Student: The target is an RNA-binding protein from Thermoprotei, and the site is a surface where helices and loops meet a few strands. The binder is a helical minibinder of 91 residues.

Target sequence: MLSGRDDMRKRSFFQEDIYTVRIGKSGLSQGVIKELDKALDVHGIVKVKMLRSFRETAELDRHTLAKNIAEKLGAQLVEVRGFSFVLKRAKKK

Starting binder: PSEDELDEEEAEREGEQTPARFRRSKRLAIRHARELIRKARRYGLPRRYVREARRVLRMARRARTWSELADVWIAFGLAADDVDNAIRALQ

The predicted pose of the binder on its target:
Amino acid sequence: MLSGRDDMRKRSFFQEDIYTVRIGKSGLSQGVIKELDKALDVHGIVKVKMLRSFRETAELDRHTLAKNIAEKLGAQLVEVRGFSFVLKRAKKK
Amino acid sequence: PSEDELDEEEAEREGEQTPARFRRSKRLAIRHARELIRKARRYGLPRRYVREARRVLRMARRARTWSELADVWIAFGLAADDVDNAIRALQ
Repeated sequence: MLSGRDDMRKRSFFQEDIYTVRIGKSGLSQGVIKELDKALDVHGIVKVKMLRSFRETAELDRHTLAKNIAEKLGAQLVEVRGFSFVLKRAKKK
Repeated sequence: PSEDELDEEEAEREGEQTPARFRRSKRLAIRHARELIRKARRYGLPRRYVREARRVLRMARRARTWSELADVWIAFGLAADDVDNAIRALQ
């Protein structure tokens, strides 16, 4: 099945080299927000991983949470997969 | 399978938005906000920490949509982080 294998790399916005920020038991801390904002400024893209300790605190829809976090950061939500999502910052300059 | 692929299967099982799940999440948010208020008071933190935790409690009580509830949990995370950092600064 060539299409499935050919799609693995093309379908995934979850590139192994993307800078990843984890959200743990403390949730979306100020430190996490600053790290995400900096990563978006420096790299234009960041992967956010919601750890089990965070998910156990909040019973949320992952798509809704990712969308709201993206809006808070002024970033574009590119993809949600598992308990991770990818953000991009729209370039103006 | 990657960690993200395994997580996707778990997330799909847990991802159904139902009135029952909304009510449960709202109750949890209210409970967590109340616990945060008590924690800030127990450690004698400056009044602003209790005020922020109470703001989160009001948001939780008023939430009627999944989007509003997501904002509650984000606000809770920030408030809890501030409380935890303030407590660590005492130690």

How do they fit together?

Tutor: All the structures and binding outcomes here come from computation, not measurement. The binder's acidic helix 1 pairs with target K47, K49, R52 and R62. A loop and helix 2 meet the stretch around target E59, while helix 4 lies across target L28, L60, L65 and N68. Each trial mutates the best binder so far, called the reference.

Student: What does A70V do to the starting binder?

Tutor: Predicted affinity is lower. A70, in helix 4, rests against target T64 and N68, and with valine the complex cannot be placed reliably. The branched side chain probably needs more room than this spot offers.

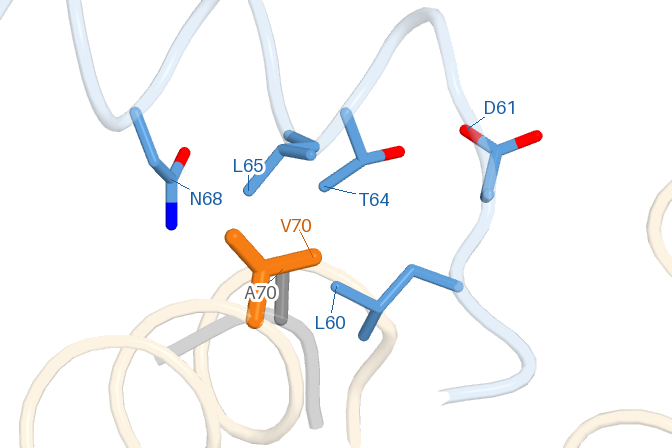
A70V near target T64, L65 and N68, with the old side chain gray, the new one orange and target residues blue. Dashes in these pictures mark polar contacts in a single prediction; only those that persist from model to model count as bonds in the text.

Student: And D7E, in helix 1?

Tutor: Computed binding stays about level, so D7 remains. Either acid forms a salt bridge with target K49 and lies against G82 and F83. Binder E14 gains contact with target F83, while binder E3 and D4 lose their bridges to target K49 and K47, respectively. These shifts may offset each other.

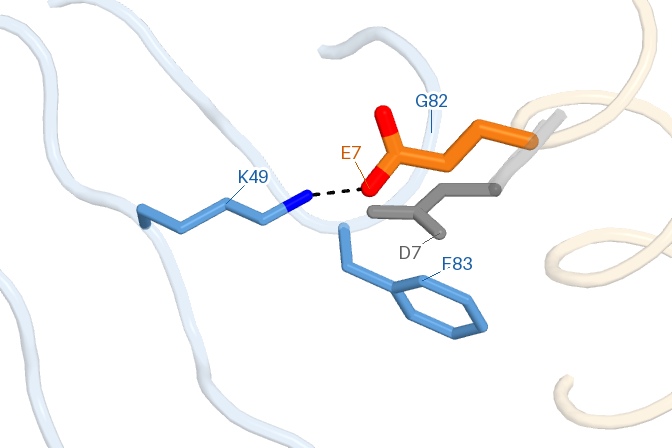
D7E beside target K49, G82 and F83.

Student: What about removing a charge with D71N?

Tutor: Predicted affinity is essentially unchanged, and the reference stands. Both side chains hydrogen-bond from helix 4 to target N68, which suggests that this contact needs a polar group but not a charge.

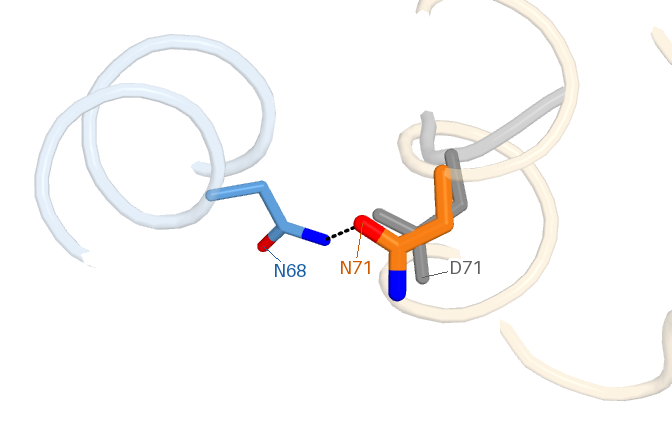
D71N with target N68.

Student: How does I74F fare?

Tutor: Computed binding goes down. I74 nestles among target L28, L65, N68, I69 and K72, whereas the phenylalanine variant has no dependable bound arrangement. The patch is largely hydrophobic, but a broad, rigid ring is likely a poor match for its shape.

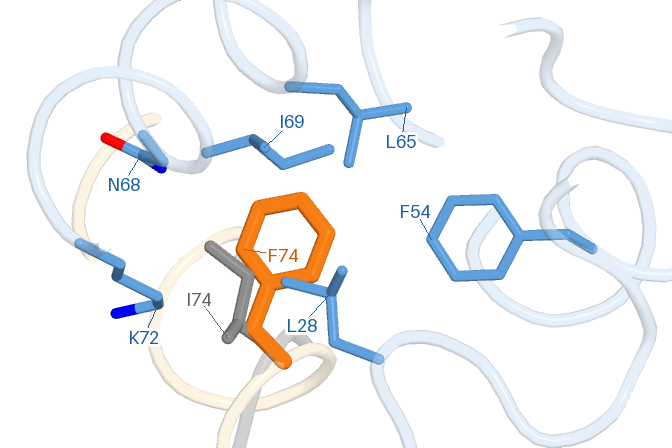
I74F among target L28, L65, N68, I69 and K72.

Student: What happens with R21N, in helix 2?

Tutor: It lowers predicted affinity. R21 forms a salt bridge with target E59, and after the mutation the binder's placement is uncertain. Asparagine is shorter and neutral, so it presumably cannot replace that pairing.

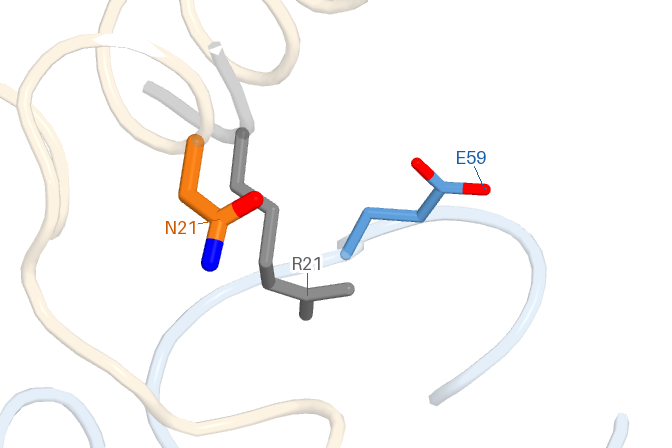
R21N with target E59.

Student: And the same swap one turn along, R24N?

Tutor: Computed binding hardly moves, so R24 is retained. Arginine leans on target E59 and forms a salt bridge with it, while asparagine makes a hydrogen bond to the same residue. That seems an adequate substitute at this position.

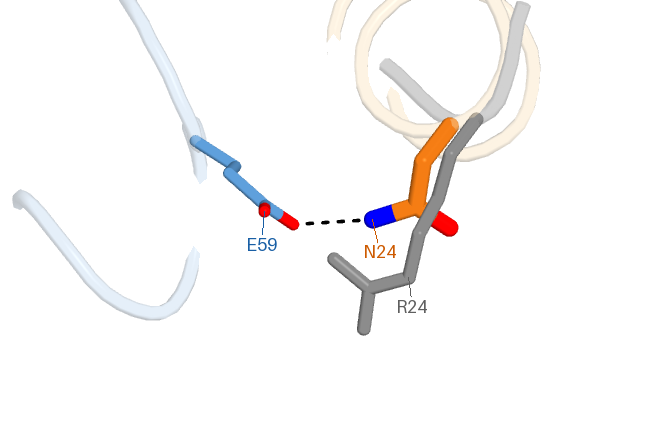
R24N with target E59.

Student: What comes of E12Q, back in helix 1?

Tutor: There is no clear change in predicted affinity, and the mutation is not kept. Glutamate and glutamine both only graze target R62, so there is apparently little interaction to lose.

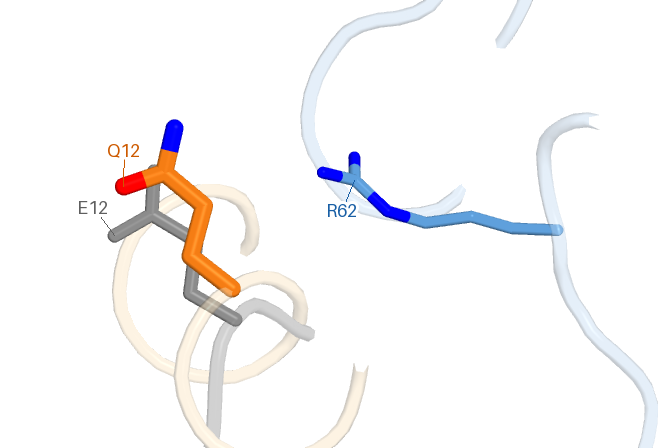
E12Q near target R62.

Student: How about W66S, in helix 4?

Tutor: Predicted affinity is much higher, and this becomes the reference. Tryptophan lies against target L60, while serine just brushes L60 and T64. Binder Q17 and S25 now settle against target L60, and binder E14 reaches target F83. In exchange, binder Q17 loses its hydrogen bonds to target D61 and T64, and binder D7 leaves target G82. The bulky ring may have been keeping its neighbours from closing around the target loop.

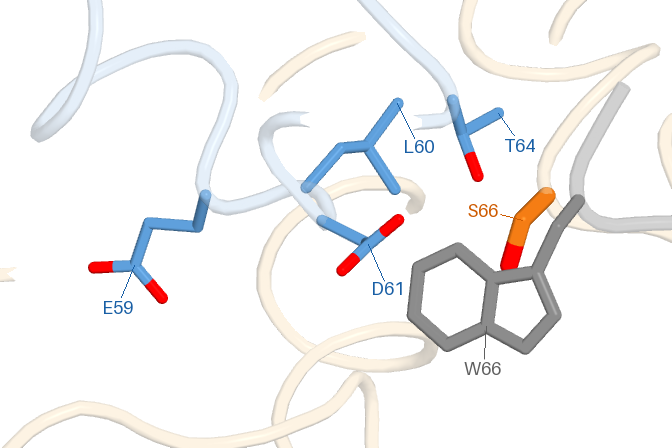
W66S beside target E59, L60, D61 and T64.

Student: With S66 in place, what does A20E do?

Tutor: Computed binding is about the same, so A20 stays. Neither residue makes lasting contact with the target from this part of helix 2, leaving the added charge without an evident partner.

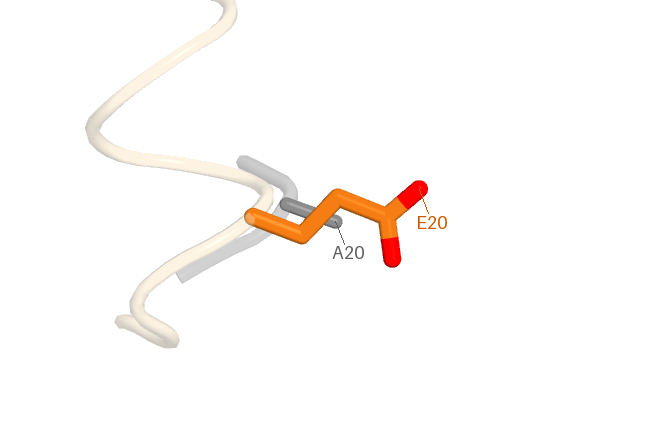
A20E, with no target residue close enough to be drawn.

Student: And A80R, in helix 4?

Tutor: Predicted affinity holds steady, as does the reference. Alanine has no stable target contact, and arginine merely skims target S26. A salt bridge also appears between binder E8 and target R81, without a clear net benefit.

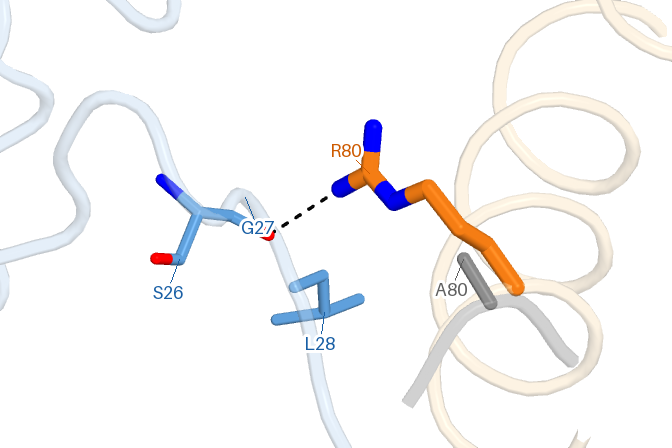
A80R near target S26, G27 and L28.

Student: What is the effect of Q17Y, in the binder's loop?

Tutor: Computed binding goes up sharply, making W66S+Q17Y the reference. Like glutamine, tyrosine rests on target L60 and D61, but it adds a hydrogen bond to the backbone of target E59. Binder E8 and R21 gain salt bridges to target R81 and E59, respectively, and binder S66 meets target T64. Binder A11 loses contact with target R62, and binder R21 and S25 let go of target L60. The ring plausibly covers the target loop while holding its hydroxyl within reach of the backbone.

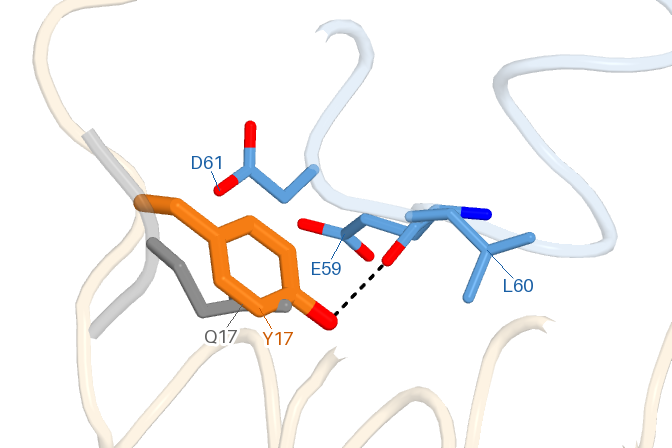
Q17Y beside target E59, L60 and D61.

Student: What if that position takes an acid, Y17D?

Tutor: Predicted affinity is far lower. Aspartate still touches target D61 but loses target L60 and the backbone hydrogen bond. The bridge from binder R21 to target E59 goes too, as do the contacts of binder S66 with target T64 and binder I74 with target L65. New contacts elsewhere, including binder L78 with target I33, do not compensate. Aspartate is probably too short, and its charge may be unwelcome beside the target's acids.

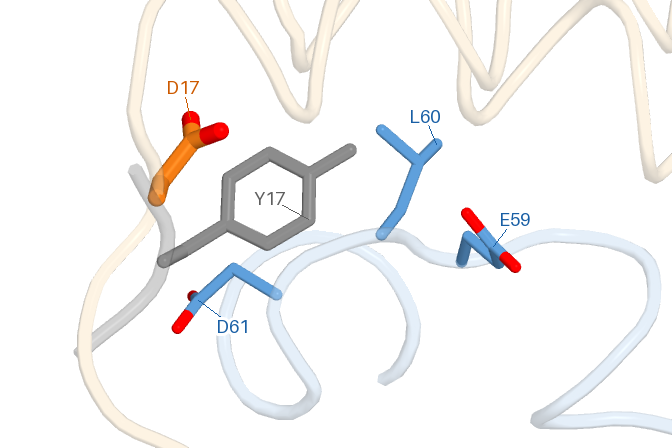
Y17D beside target E59, L60 and D61.

Student: How does S25V turn out, in helix 2?

Tutor: Computed binding goes down steeply. In the reference, S25 hydrogen-bonds to the backbone of target A58 and sits against E59. The valine variant yields no trustworthy bound structure. Losing the hydroxyl and adding bulk so near the backbone could both contribute.

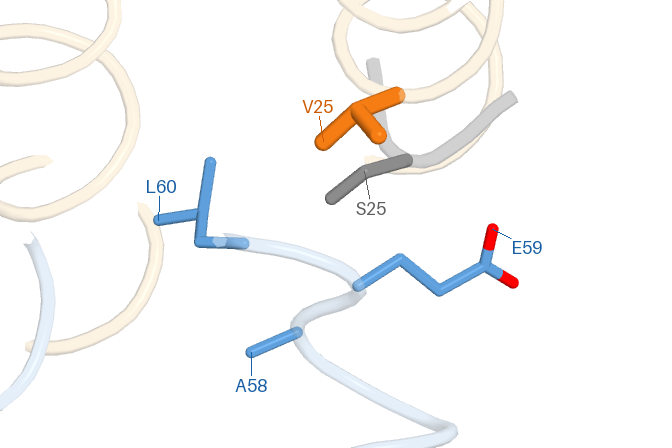
S25V near target A58, E59 and L60.

Student: And G77S, in helix 4?

Tutor: It gives much lower predicted affinity. Glycine scarcely reaches target L28 and S29, whereas serine presses against G27 and L28. Those contacts alone don't explain the loss, though a hydroxyl may be costly to bury beside leucine.

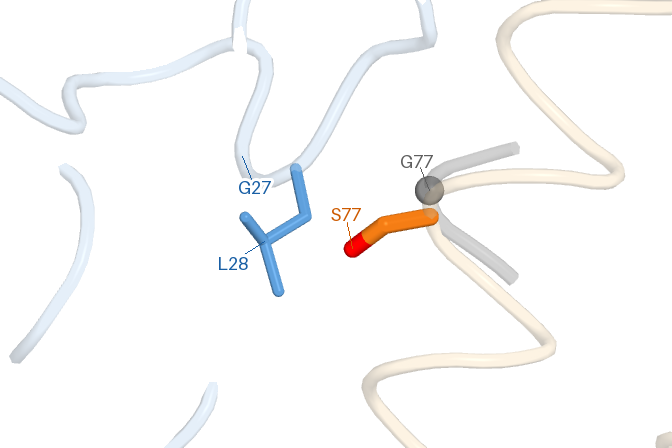
G77S with target G27 and L28.

Student: Back in the loop, what does Y17V do?

Tutor: Computed binding goes down by a wide margin. Valine keeps only the contact with target D61, and binder R21, S66 and I74 lose the same contacts as with aspartate. Since valine is neutral, charge repulsion cannot explain both results. Tyrosine's reach and hydrogen bonding are the likelier common thread.

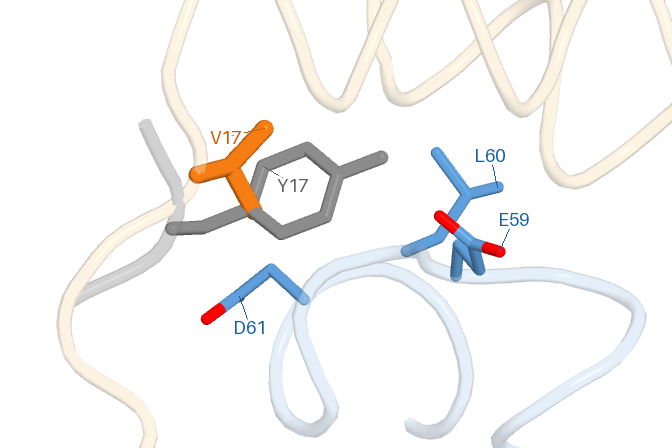
Y17V beside target E59, L60 and D61.

Student: What happens with G77W?

Tutor: Predicted affinity is higher, and the reference becomes W66S+Q17Y+G77W. Where glycine hardly meets the target, tryptophan spreads across target G27, L28, F54, A58 and L65. Its large ring appears to fill a hydrophobic hollow that neither glycine nor serine can span.

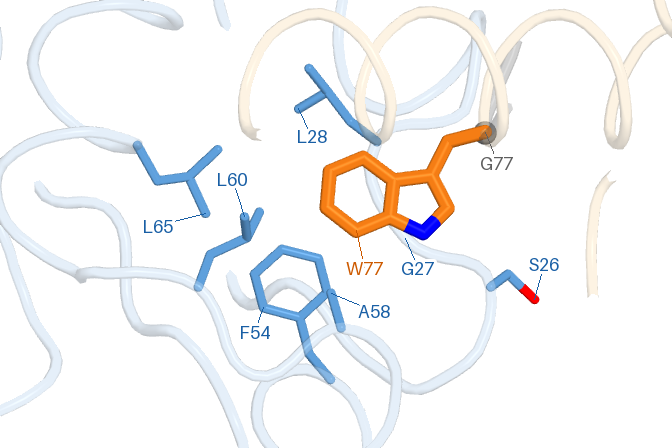
G77W among target G27, L28, F54, A58 and L65.

Student: And a different hydrophobic residue there, W77L?

Tutor: That leaves predicted affinity far lower. Leucine retains target L28 and F54 but misses G27, A58 and L65. Binder A70 shifts from target L65 to T64, while binder S25 gains a hydrogen bond to the backbone of target E59 and binder L78 meets target S29. These do not make up the difference, so the hollow seems to need breadth as well as hydrophobicity.

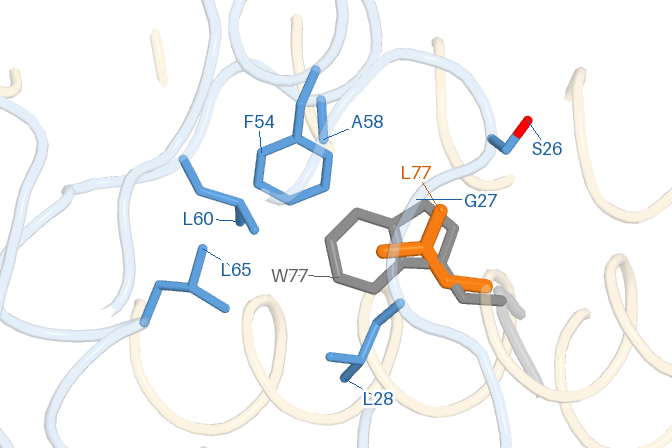
W77L among target G27, L28, F54, A58 and L65.

Student: How does L69F fare, on the same helix?

Tutor: Computed binding goes down a long way. Leucine sits against target L60, but phenylalanine makes only glancing contact despite its size. Binder R21 and S25 gain contacts with target E59, and binder A70 with target T64. Perhaps the ring fits poorly and nudges the surrounding interface.

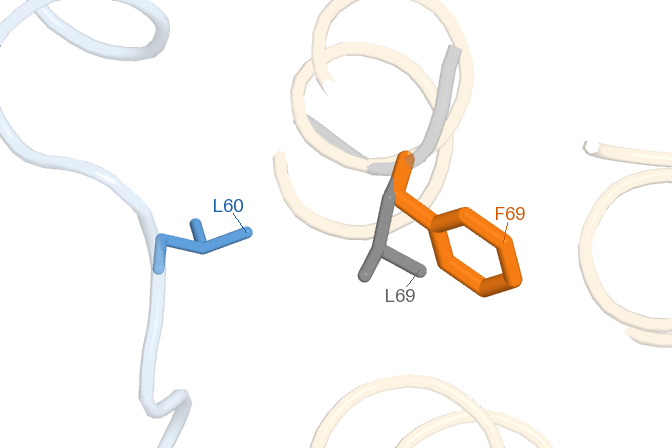
L69F with target L60.

Student: What about D81T?

Tutor: Predicted affinity is lower. Both residues touch target S29 from helix 4, but only aspartate hydrogen-bonds to the backbone of target Q30. A carboxylate is a good partner for a backbone NH near the start of a helix, which may explain the preference.

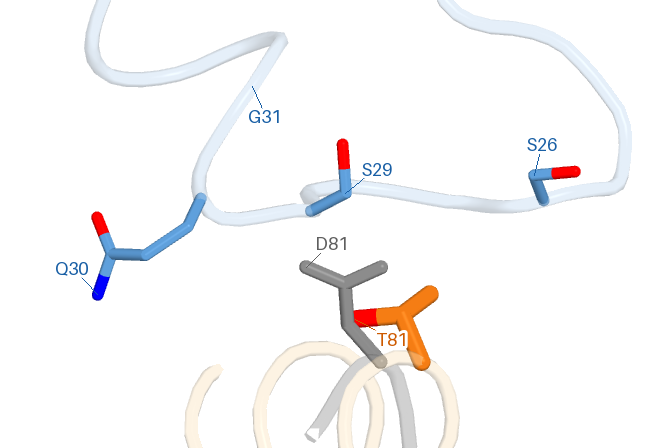
D81T near target S29, Q30 and G31.

Student: Which design comes out best overall?

Tutor: W66S+Q17Y+G77W, with much higher predicted affinity than the starting binder and a confidently modelled interface.

Its sequence: PSEDELDEEEAEREGEYTPARFRRSKRLAIRHARELIRKARRYGLPRRYVREARRVLRMARRARTSSELADVWIAFWLAADDVDNAIRALQ

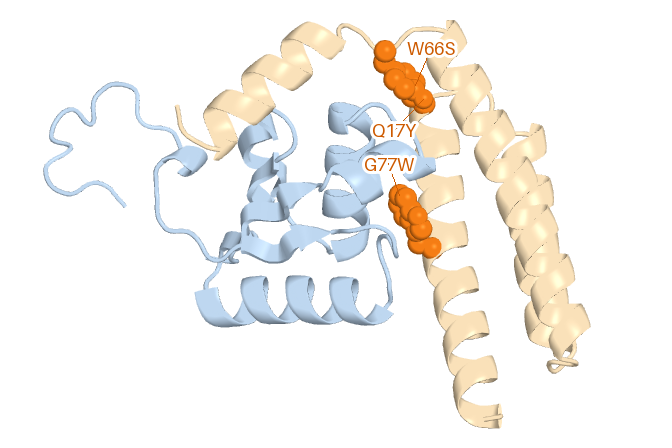
The whole final complex, with the target pale blue, the binder pale orange and the side chains of W66S+Q17Y+G77W as orange spheres.

Student: So what does this target want from a binder?

Tutor: The predictions favor side chains sized to each spot along helix 4. That means tryptophan at binder position 77 for the hollow around target L28, F54 and L65, aliphatic residues at binder 69 and 74, and small ones at 66 and 70. Around target A58 to D61, they favor tyrosine at binder 17 and serine at 25, both hydrogen-bonding to the target backbone, as binder D81 does at target Q30. Arginine is preferred to asparagine at binder 21, although its salt bridge is not seen in every reference. Binder W73 and the acidic face of helix 1 also remain in the final interface, but W73 is untested and the acids are only lightly probed.

The predictions disfavor tryptophan at binder 66, phenylalanine at 69 or 74, valine at 25 or 70, threonine at 81, and the smaller residues tried at 17 and 77. The swaps at binder 7, 12, 20, 24, 71 and 80 barely alter computed binding, which seems to depend more on close fit and hydrogen bonds to the target backbone than on adjusting charge at the edges.